# Designing a nanobody against the ribonuclease VapC

The target was a VapC ribonuclease from Actinomycetota, a member of a family known for its role in bacterial toxin–antitoxin systems. The site was a mostly helical surface with an adjoining strand, mixing hydrophobic and acidic side chains. The binder was a 126-residue nanobody. All structures and outcomes here were computed rather than measured, so every statement about binding rests on the scoring of a predicted interface.

Target sequence: MTVAYLDTSAAVKLLVEEPESAALVDTLTAMPNLRLAASWLLHTELHCAAGRHPDAIDADAVRTVLDTIDLVDLTRGDMIAAGTLAPLRSNEAIHLAVAIRLGIDDVVTYDQELADAARRAGLGVMSPR

Starting nanobody: QVQLQESGGGLVQAGGSLRLSCAASGNTSNLFAMGWYRQAPGKERELVASILVTGIAYYADSVKGRFTISRDNAKNTVYLQMNSLKPEDTAVYYCAAALGGSGSFFLTNEAAYNYWGQGTQVTVSS

This is the structural model for those sequences.
């Protein structure tokens, strides 16, 4: 079983058709036994994005996409670990801290700073194009 | 509970076009993806195309550039426009629908699809 951690930049490409969306779906669809994981931070980020852009992002679609993702609770340990990941911005640092705690094989992201930090932490990175 | 009804199958000559429709009824609010599988005689059923609730589509390599999947969310209907048909496209075509949930995204796995139509025959003559 392969587990990939999905950040907000990647999840948005499942909600809104962008140049990379087809490649992302092709890649995820082609991986047998793939499970998608994220923290509950993703839930807040996607619903806030839909609230800010209701003409582009449908709230029912957000719910449906989130249902395909295994959302895990944030812990105080995650928040403390995230604080050590400067210069990452706080949301990206929280995503990475959770991915590290879960022992994730690959982080799926299109955020370059998060991708670079994940590689330095020894995680794989996927950004299908 | 979701019911799927295919239509649009038939006999067509090679090089021709055909459009399949699949109407979903019942409790459709949790559908994540709808798509088309096909099964030729003596072969395993294979995914042809799938479309997410968001409109993003996946295609099998054998049909890329020839087939187009589309979705009308208001009618809960998915269409498969099949152009440049070849005799090897001859098969029973099944509409399938997947619910969201459980962290599973492997749409080429038949087990990801919770609901299936009865199938419609497509025959491409040379």
């Amino acid at each position: 079983m392969t587990v990939a951690y999905l950040d907000t930049s990647a999840a948005v490409k499942l909600l809104v058709e962008e140049p990379e969306s087809a490649a992302l779906v092709d890649t995820l669809t082609a991986m047998p036994n793939l499970r998608l994981a994220a923290s509950w931070l993703l839930h807040t980020e996607l619903h806030c994005a839909a609230g800010r852009h209701p003409d582009a992002i449908d709230a029912d679609a957000v719910r449906t996409v989130l249902d395909t993702i295994d959302l895990v609770d944030l812990t105080r340990g995650d928040m403390i670990a995230a604080g050590t990941l400067a210069p990452l911005r706080s949301n990206e640092a929280i995503h990475l801290a959770v991915a590290i705690r879960l022992g994730i094989d690959d982080v799926v992201t299109y955020d370059q700073e998060l991708a670079d930090a994940a590689r330095r932490a020894g995680l794989g990175v996927m950004s299908p194009r | 509970q979701v019911q799927l009804q295919e239509s649009g199958g038939g006999l067509v000559q090679a090089g021709g076009s055909l459009r399949l429709s699949c109407a979903a009824s019942g409790n459709t609010s949790n559908l994540f993806a709808m798509g088309w599988y096909r099964q030729a005689p003596g072969k395993e059923r294979e995914l042809v195309a799938s479309i997410l609730v968001t409109g993003i589509a996946y295609y099998a390599d054998s049909v890329k550039g020839r087939f187009t999947i589309s979705r009308d969310n208001a009618k809960n209907t998915v269409y498969l426009q099949m152009n440049s048909l070849k005799p090897e496209d001859t098969a029973v075509y099944y509409c399938a629908a997947a619910l969201g949930g459980s962290g599973s995204f492997f749409l080429t796995n038949e087990a990801a699809y919770n609901y299936w139509g009865q199938g419609t025959q497509v025959t491409v003559s040379s």

Residues are numbered sequentially along each chain, with no antibody numbering scheme. Each round changed the best design so far and was compared with it.

## The three binding loops and the target's helices

Round 1 combined L31V in CDR1, T54R in CDR2 and L107G in CDR3. T54 had hydrogen-bonded to the backbone of target L14 and packed against L14 and L15, while L31 and L107 only grazed target T64 and T29, respectively. The variant scored below the start and could not be placed reliably on the target. Arginine may have been too bulky beside the target's leucines, though any of the three changes could have contributed.

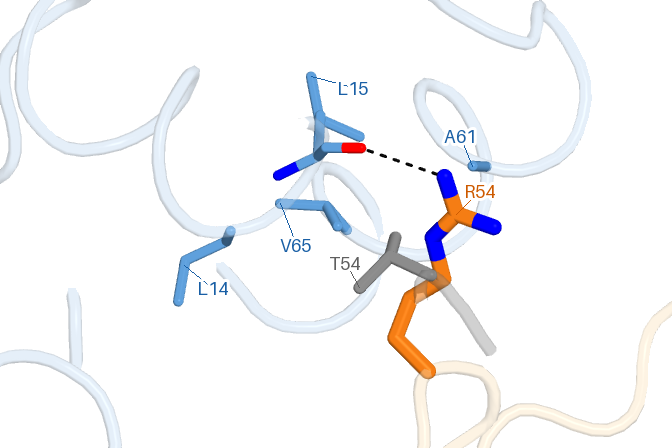
T54R near target L14, L15, A61 and V65, with the old side chain gray, the new one orange and target residues blue. The close-ups each come from a single predicted structure, whose polar contacts are dashed; a bond that most other predictions lack is treated as absent in the text.

Round 2 tried I56T in CDR2, where the isoleucine lay against target L14, E17, S21 and V25. It ranked lower, and its position on the target was uncertain. Threonine keeps the branched shape but is smaller and more polar, so lost hydrophobic contact may have mattered in this version of the binder.

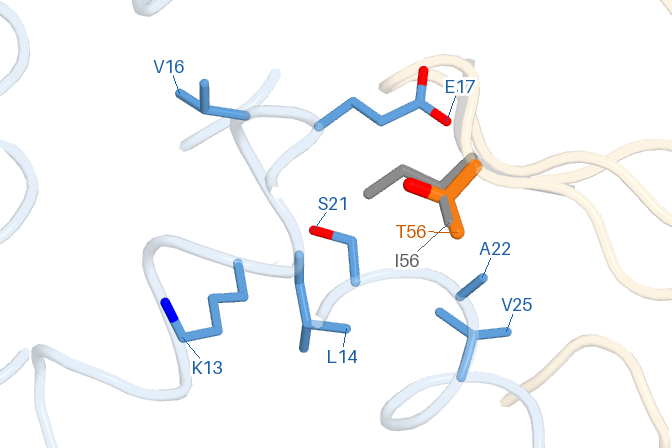
I56T laid onto the earlier design's pose, near target L14, E17, S21 and V25.

In round 3, L31T replaced the CDR1 leucine that brushed target T64. The change was predicted to diminish binding, and no dependable complex emerged. So slight a contact did not explain the loss.

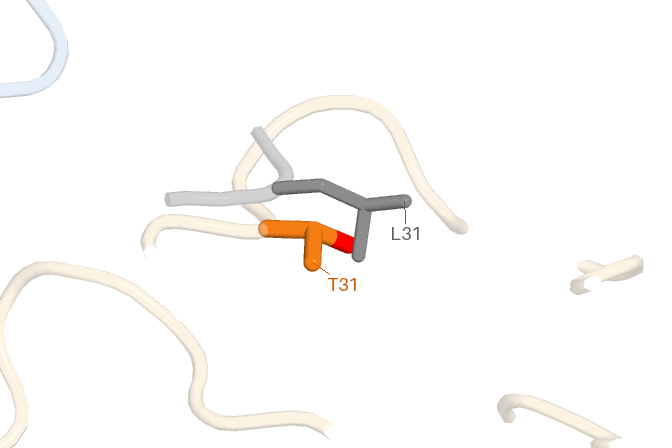
L31T, with no target residue close enough to be drawn.

Round 4 made V53E at a CDR2 valine that rested on target T64. This design scored below the start, without a clear binding arrangement. A negative charge near target D60 may have been unfavorable where a small nonpolar group had sat.

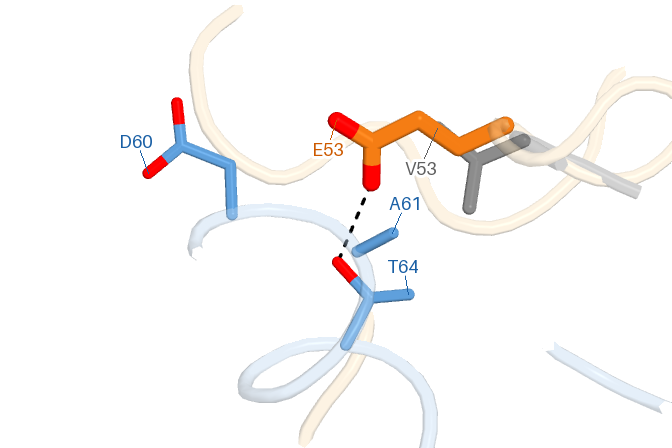
V53E beside target D60, A61 and T64.

Round 5 introduced G100F in CDR3, at a glycine in light contact with target T64, D67 and T68. The result ranked lower and gave no trustworthy pose. The loop probably ran too close to that helix to accommodate an aromatic ring.

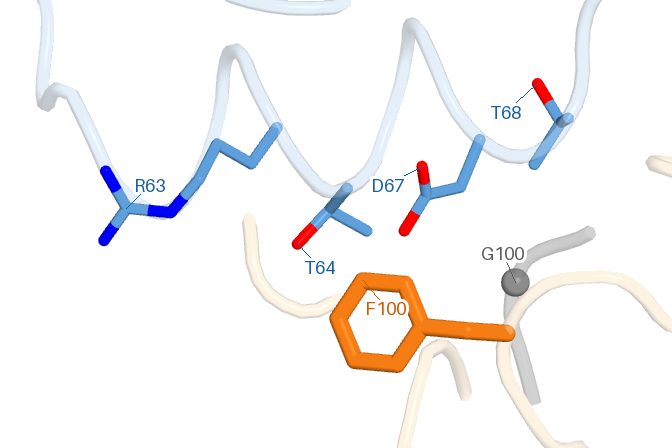
G100F beside target R63, T64, D67 and T68.

Round 6 tested F106V, replacing a CDR3 ring that lay across target T29, A30, M31 and P32. Predicted binding diminished, and the docking became uncertain. Valine may have given up the ring's broad contact without offering anything in return.

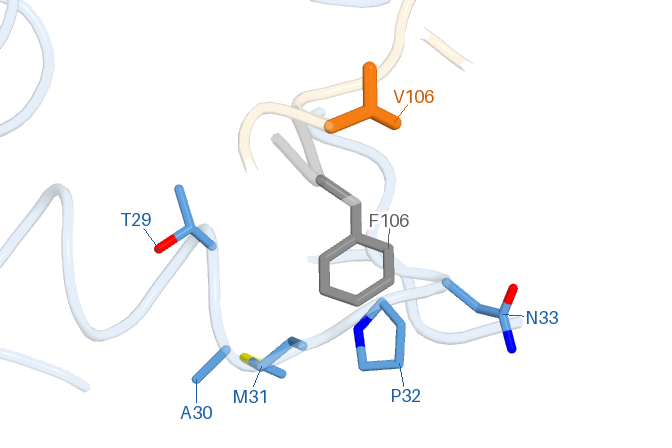
F106V near target T29, A30, M31, P32 and N33.

The change in round 7 was F32L, at the CDR1 phenylalanine packed against target T64 and T68. It scored below the start, with no well-defined complex. Leucine is also hydrophobic, which suggested that the ring's size or flat shape suited this helix face.

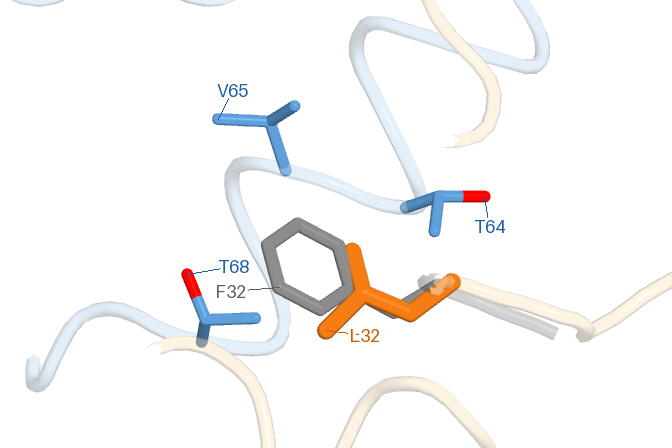
F32L beside target T64, V65 and T68.

## CDR2, CDR3 and the surface from target L14 to T29

Round 8 combined I56T, A98K and F106P. I56 had touched target L14, E17, S21 and V25, F106 had covered target T29 to P32, and A98 in CDR3 had no steady contact. The design ranked far higher and became the best so far.

T56 packed on target S21 and V25, P106 kept the contact with T29, and K98 made no lasting contact. Binder S102 gained a hydrogen bond to target D70 and binder S104 settled against T68, while binder V53 left T64. Proline restricts the backbone and may have favored a useful CDR3 shape, but no single change could be credited. I56T had lost on its own, so its companions either altered its effect or outweighed it.

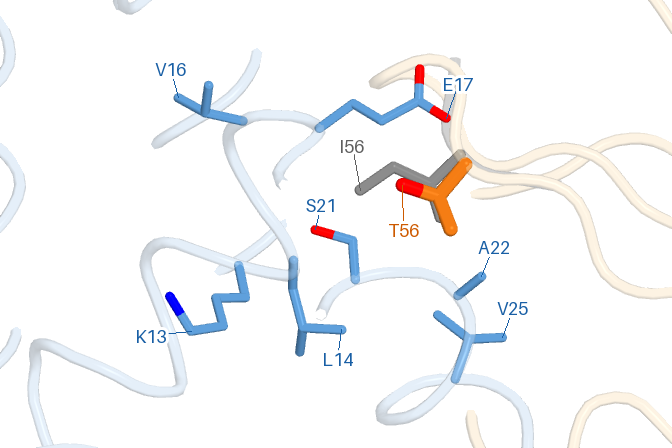
I56T near target L14, E17, S21, A22 and V25.

Round 9 brought together G55L, S102G and P106V. G55 in CDR2 had skimmed target E17, S102 had hydrogen-bonded to target D70, and P106 had rested on target T29. The variant scored far below the round 8 design and lacked a reliable pose. Replacing both the proline and the serine may have loosened CDR3, and leucine may have strained CDR2, but these effects could not be separated.

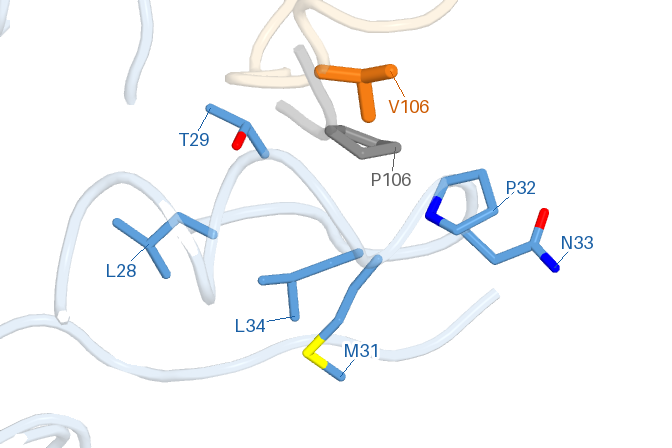
P106V near target L28, T29, P32, N33 and L34.

Round 10 made T54S, removing a methyl group from the residue that packed on target L14 and L15 and bonded to the L14 backbone. This was predicted to boost binding, and it was carried forward.

S54 packed against target L15 and V16, without the old hydrogen bond. Binder V53 reached target A61, binder T56 reached A22, and binder N30 switched its hydrogen bond from R63 to T64. The contacts of binder S102 with D70 and S104 with T68 were lost. The smaller side chain may have let CDR2 sit more snugly.

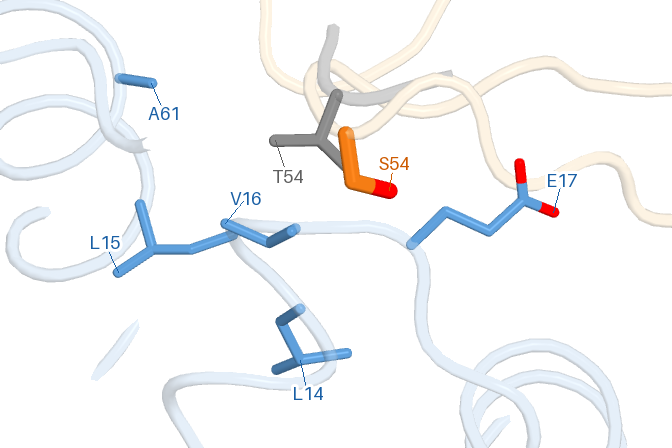
T54S beside target L14, L15, V16, E17 and A61.

Round 11 tried F32L, G55K and P106D. F32 had packed on target T64 and T68, G55 had grazed target E17, and P106 by then lay against target N33 and L34. The combination ranked lower than the round 10 design.

L32 kept the same partners, K55 formed no salt bridge with target E17, and D106 only brushed target T29 and P32. Binder F105 gained packing on target L14, V65 and T68, but the backbone hydrogen bonds from binder F105 to L34 and binder G101 to D67 disappeared, as did binder Y58's contact with D26. Losing those backbone bonds may have outweighed the added packing.

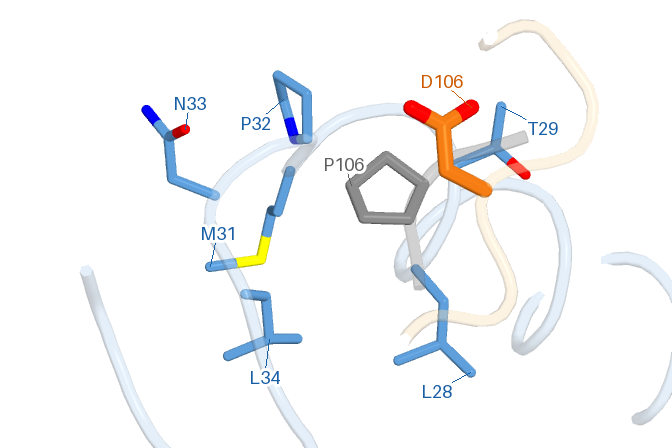
P106D near target T29, P32, N33 and L34.

## Along CDR3 and the target's strand

Round 12 tested G100A at the glycine that lightly touched target T64, D67 and T68. It scored about level with the best design so far and was not kept. A100 packed on T64 and D67, and binder V53, S102 and S104 regained earlier contacts. However, binder N30 lost its bond to target T64, and binder F105 and P106 lost their hold on target L34. A methyl group apparently fitted where a ring had not, with gains and losses balancing out.

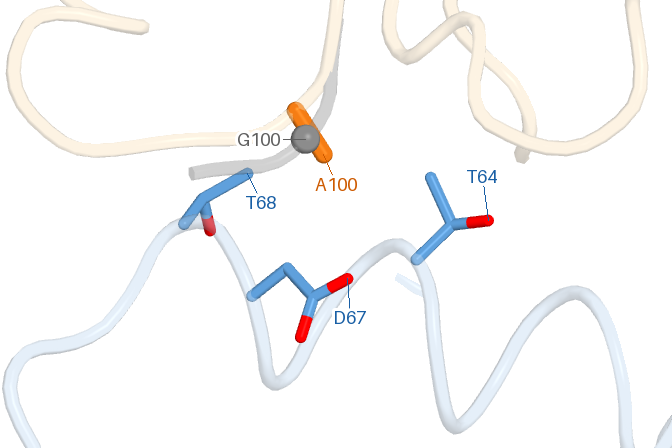
G100A beside target T64, D67 and T68.

Round 13 made A111E at a CDR3 position with no steady target contact. The design scored above the best so far and took its place. E111 also made no lasting contact, but binder F105 gained packing on target L14 and binder T108 on target T29. The glutamate may have influenced the loop's shape, though the contacts did not reveal how.

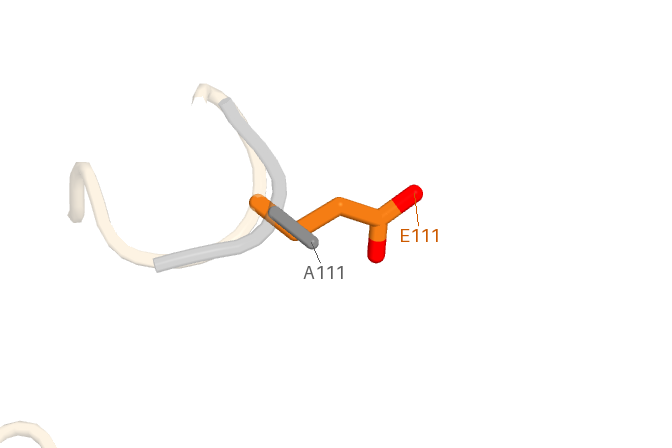
A111E, with no target residue near enough to be drawn.

Round 14 changed CDR3 with G101T, G103L and S104T. G101 had formed a backbone-to-backbone hydrogen bond with target D67. G103 and S104 had both skimmed target L34 and R35, and S104 also N33. The set was predicted to diminish binding sharply, leaving no credible pose. Glycine allows close approach and unusual backbone angles, so the bulkier residues may together have distorted the loop.

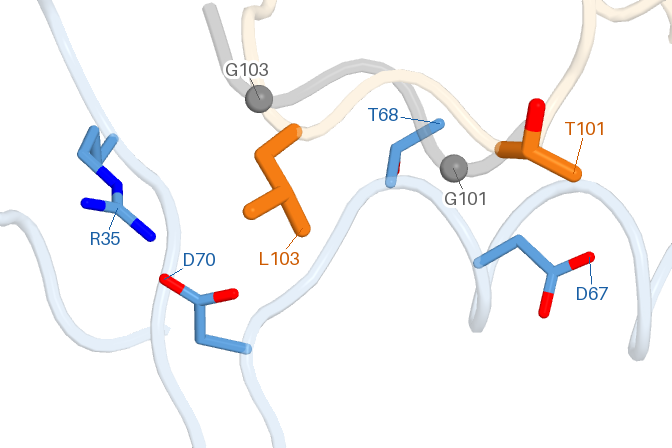
G103L and G101T near target R35, D67, T68 and D70.

Round 15 combined Y58P, G103R and F105R. Y58 in CDR2 had lain on target V25, D26 and T29, and G103 had grazed target L34 and R35. F105 had packed among target L14, L28 and L36 while bonding to the L34 backbone. This variant ranked far lower and could not be docked with confidence. Charge among the leucines, repulsion from target R35 and a proline disrupting the binder's strand were all plausible causes.

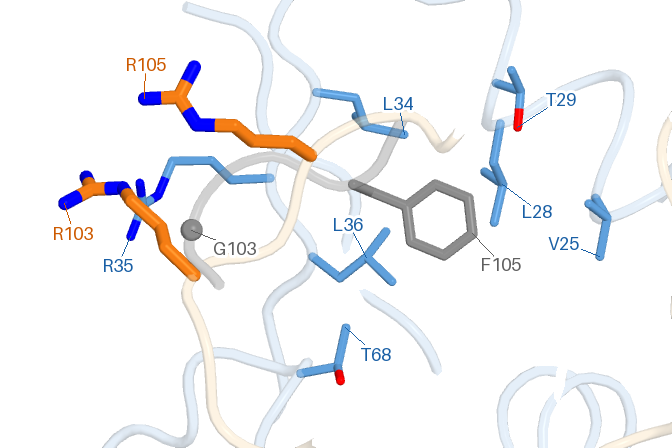
F105R and G103R laid onto the earlier design's pose, near target V25, L28, L34, R35 and L36.

## CDR2 beside target L15 and V16

Round 16 tried S54R at the serine packed against target L15 and V16. It scored far below the round 13 design. R54 packed on target L15 and A61 and hydrogen-bonded to the backbone of target A56. Binder T56 bonded to target E17, binder K64 formed a salt bridge with D26, and binder N30 switched back to R63. Yet T56 left target A22, and binder G101 lost its backbone bond to D67. The long side chain probably shifted the binder at a cost the new polar contacts did not repay.

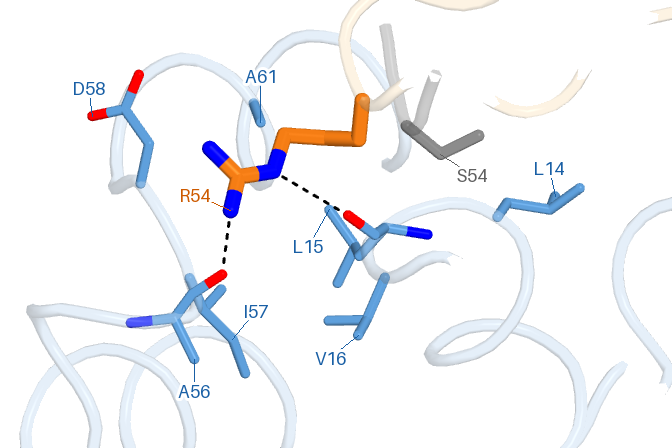
S54R near target L15, V16, A56, D58 and A61.

Round 17 made S54G, Y58S and S104T. S54 had packed on target L15 and V16, Y58 had covered target V25, D26 and T29, and S104 had brushed target N33 to R35. Predicted binding fell steeply.

G54 only skimmed target L14 to E17, S58 hydrogen-bonded to D26, and T104 packed on N33. Binder L107 and T108 made new contacts with target T29 as binder P106 left it, and binder F105 traded packing on L14 for L34. Shrinking two CDR2 side chains may have removed too much contact surface, though neither change was tested alone.

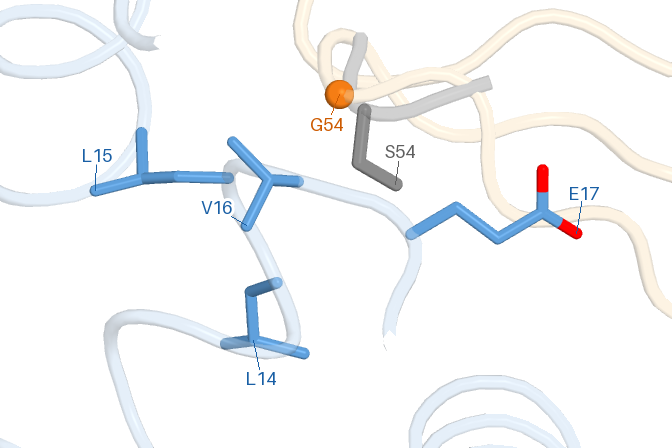
S54G beside target L14, L15, V16 and E17.

The best design overall was the one from round 13, carrying T54S, I56T, A98K, F106P and A111E. It ranked far higher than the start, and its interface was predicted with confidence.

Final nanobody: QVQLQESGGGLVQAGGSLRLSCAASGNTSNLFAMGWYRQAPGKERELVASILVSGTAYYADSVKGRFTISRDNAKNTVYLQMNSLKPEDTAVYYCAAKLGGSGSFPLTNEEAYNYWGQGTQVTVSS

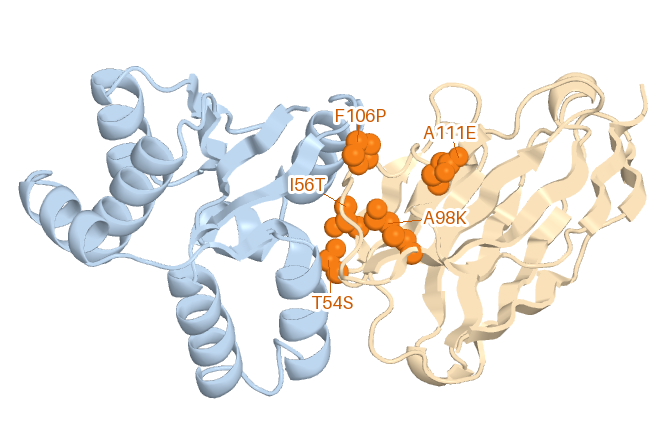
The final complex, with the target pale blue, the binder pale orange and the side chains that differ from the start as orange spheres.

## What this target wants from a binder

The predictions favored hydrophobic packing supported by backbone hydrogen bonds. In CDR3, F105 sat among target L14, L28 and L36 and bonded to the L34 backbone, while G101 bonded to the backbone of target D67. Binder P106 and T108 covered target T29. On either side, the binder's aromatic F32 lay on target T64 and T68, and its Y58 on V25, D26 and T29. Binder N30 added a hydrogen bond to target T64.

CDR2 fared best with compact side chains: valine at 53 against target A61, and serine at 54 against L15 and V16. Threonine at 56 was favored only in designs that also carried K98 and P106. Glutamate at 111 helped without a steady contact of its own.

The predictions disfavored arginine at binder position 54, glutamate at 53, threonine at 31, leucine at 32, valine at 106 and a ring at 100, where glycine or alanine served. Combinations that enlarged G101 or G103, or replaced Y58 or F105, also ranked far lower, although their individual effects remained unresolved.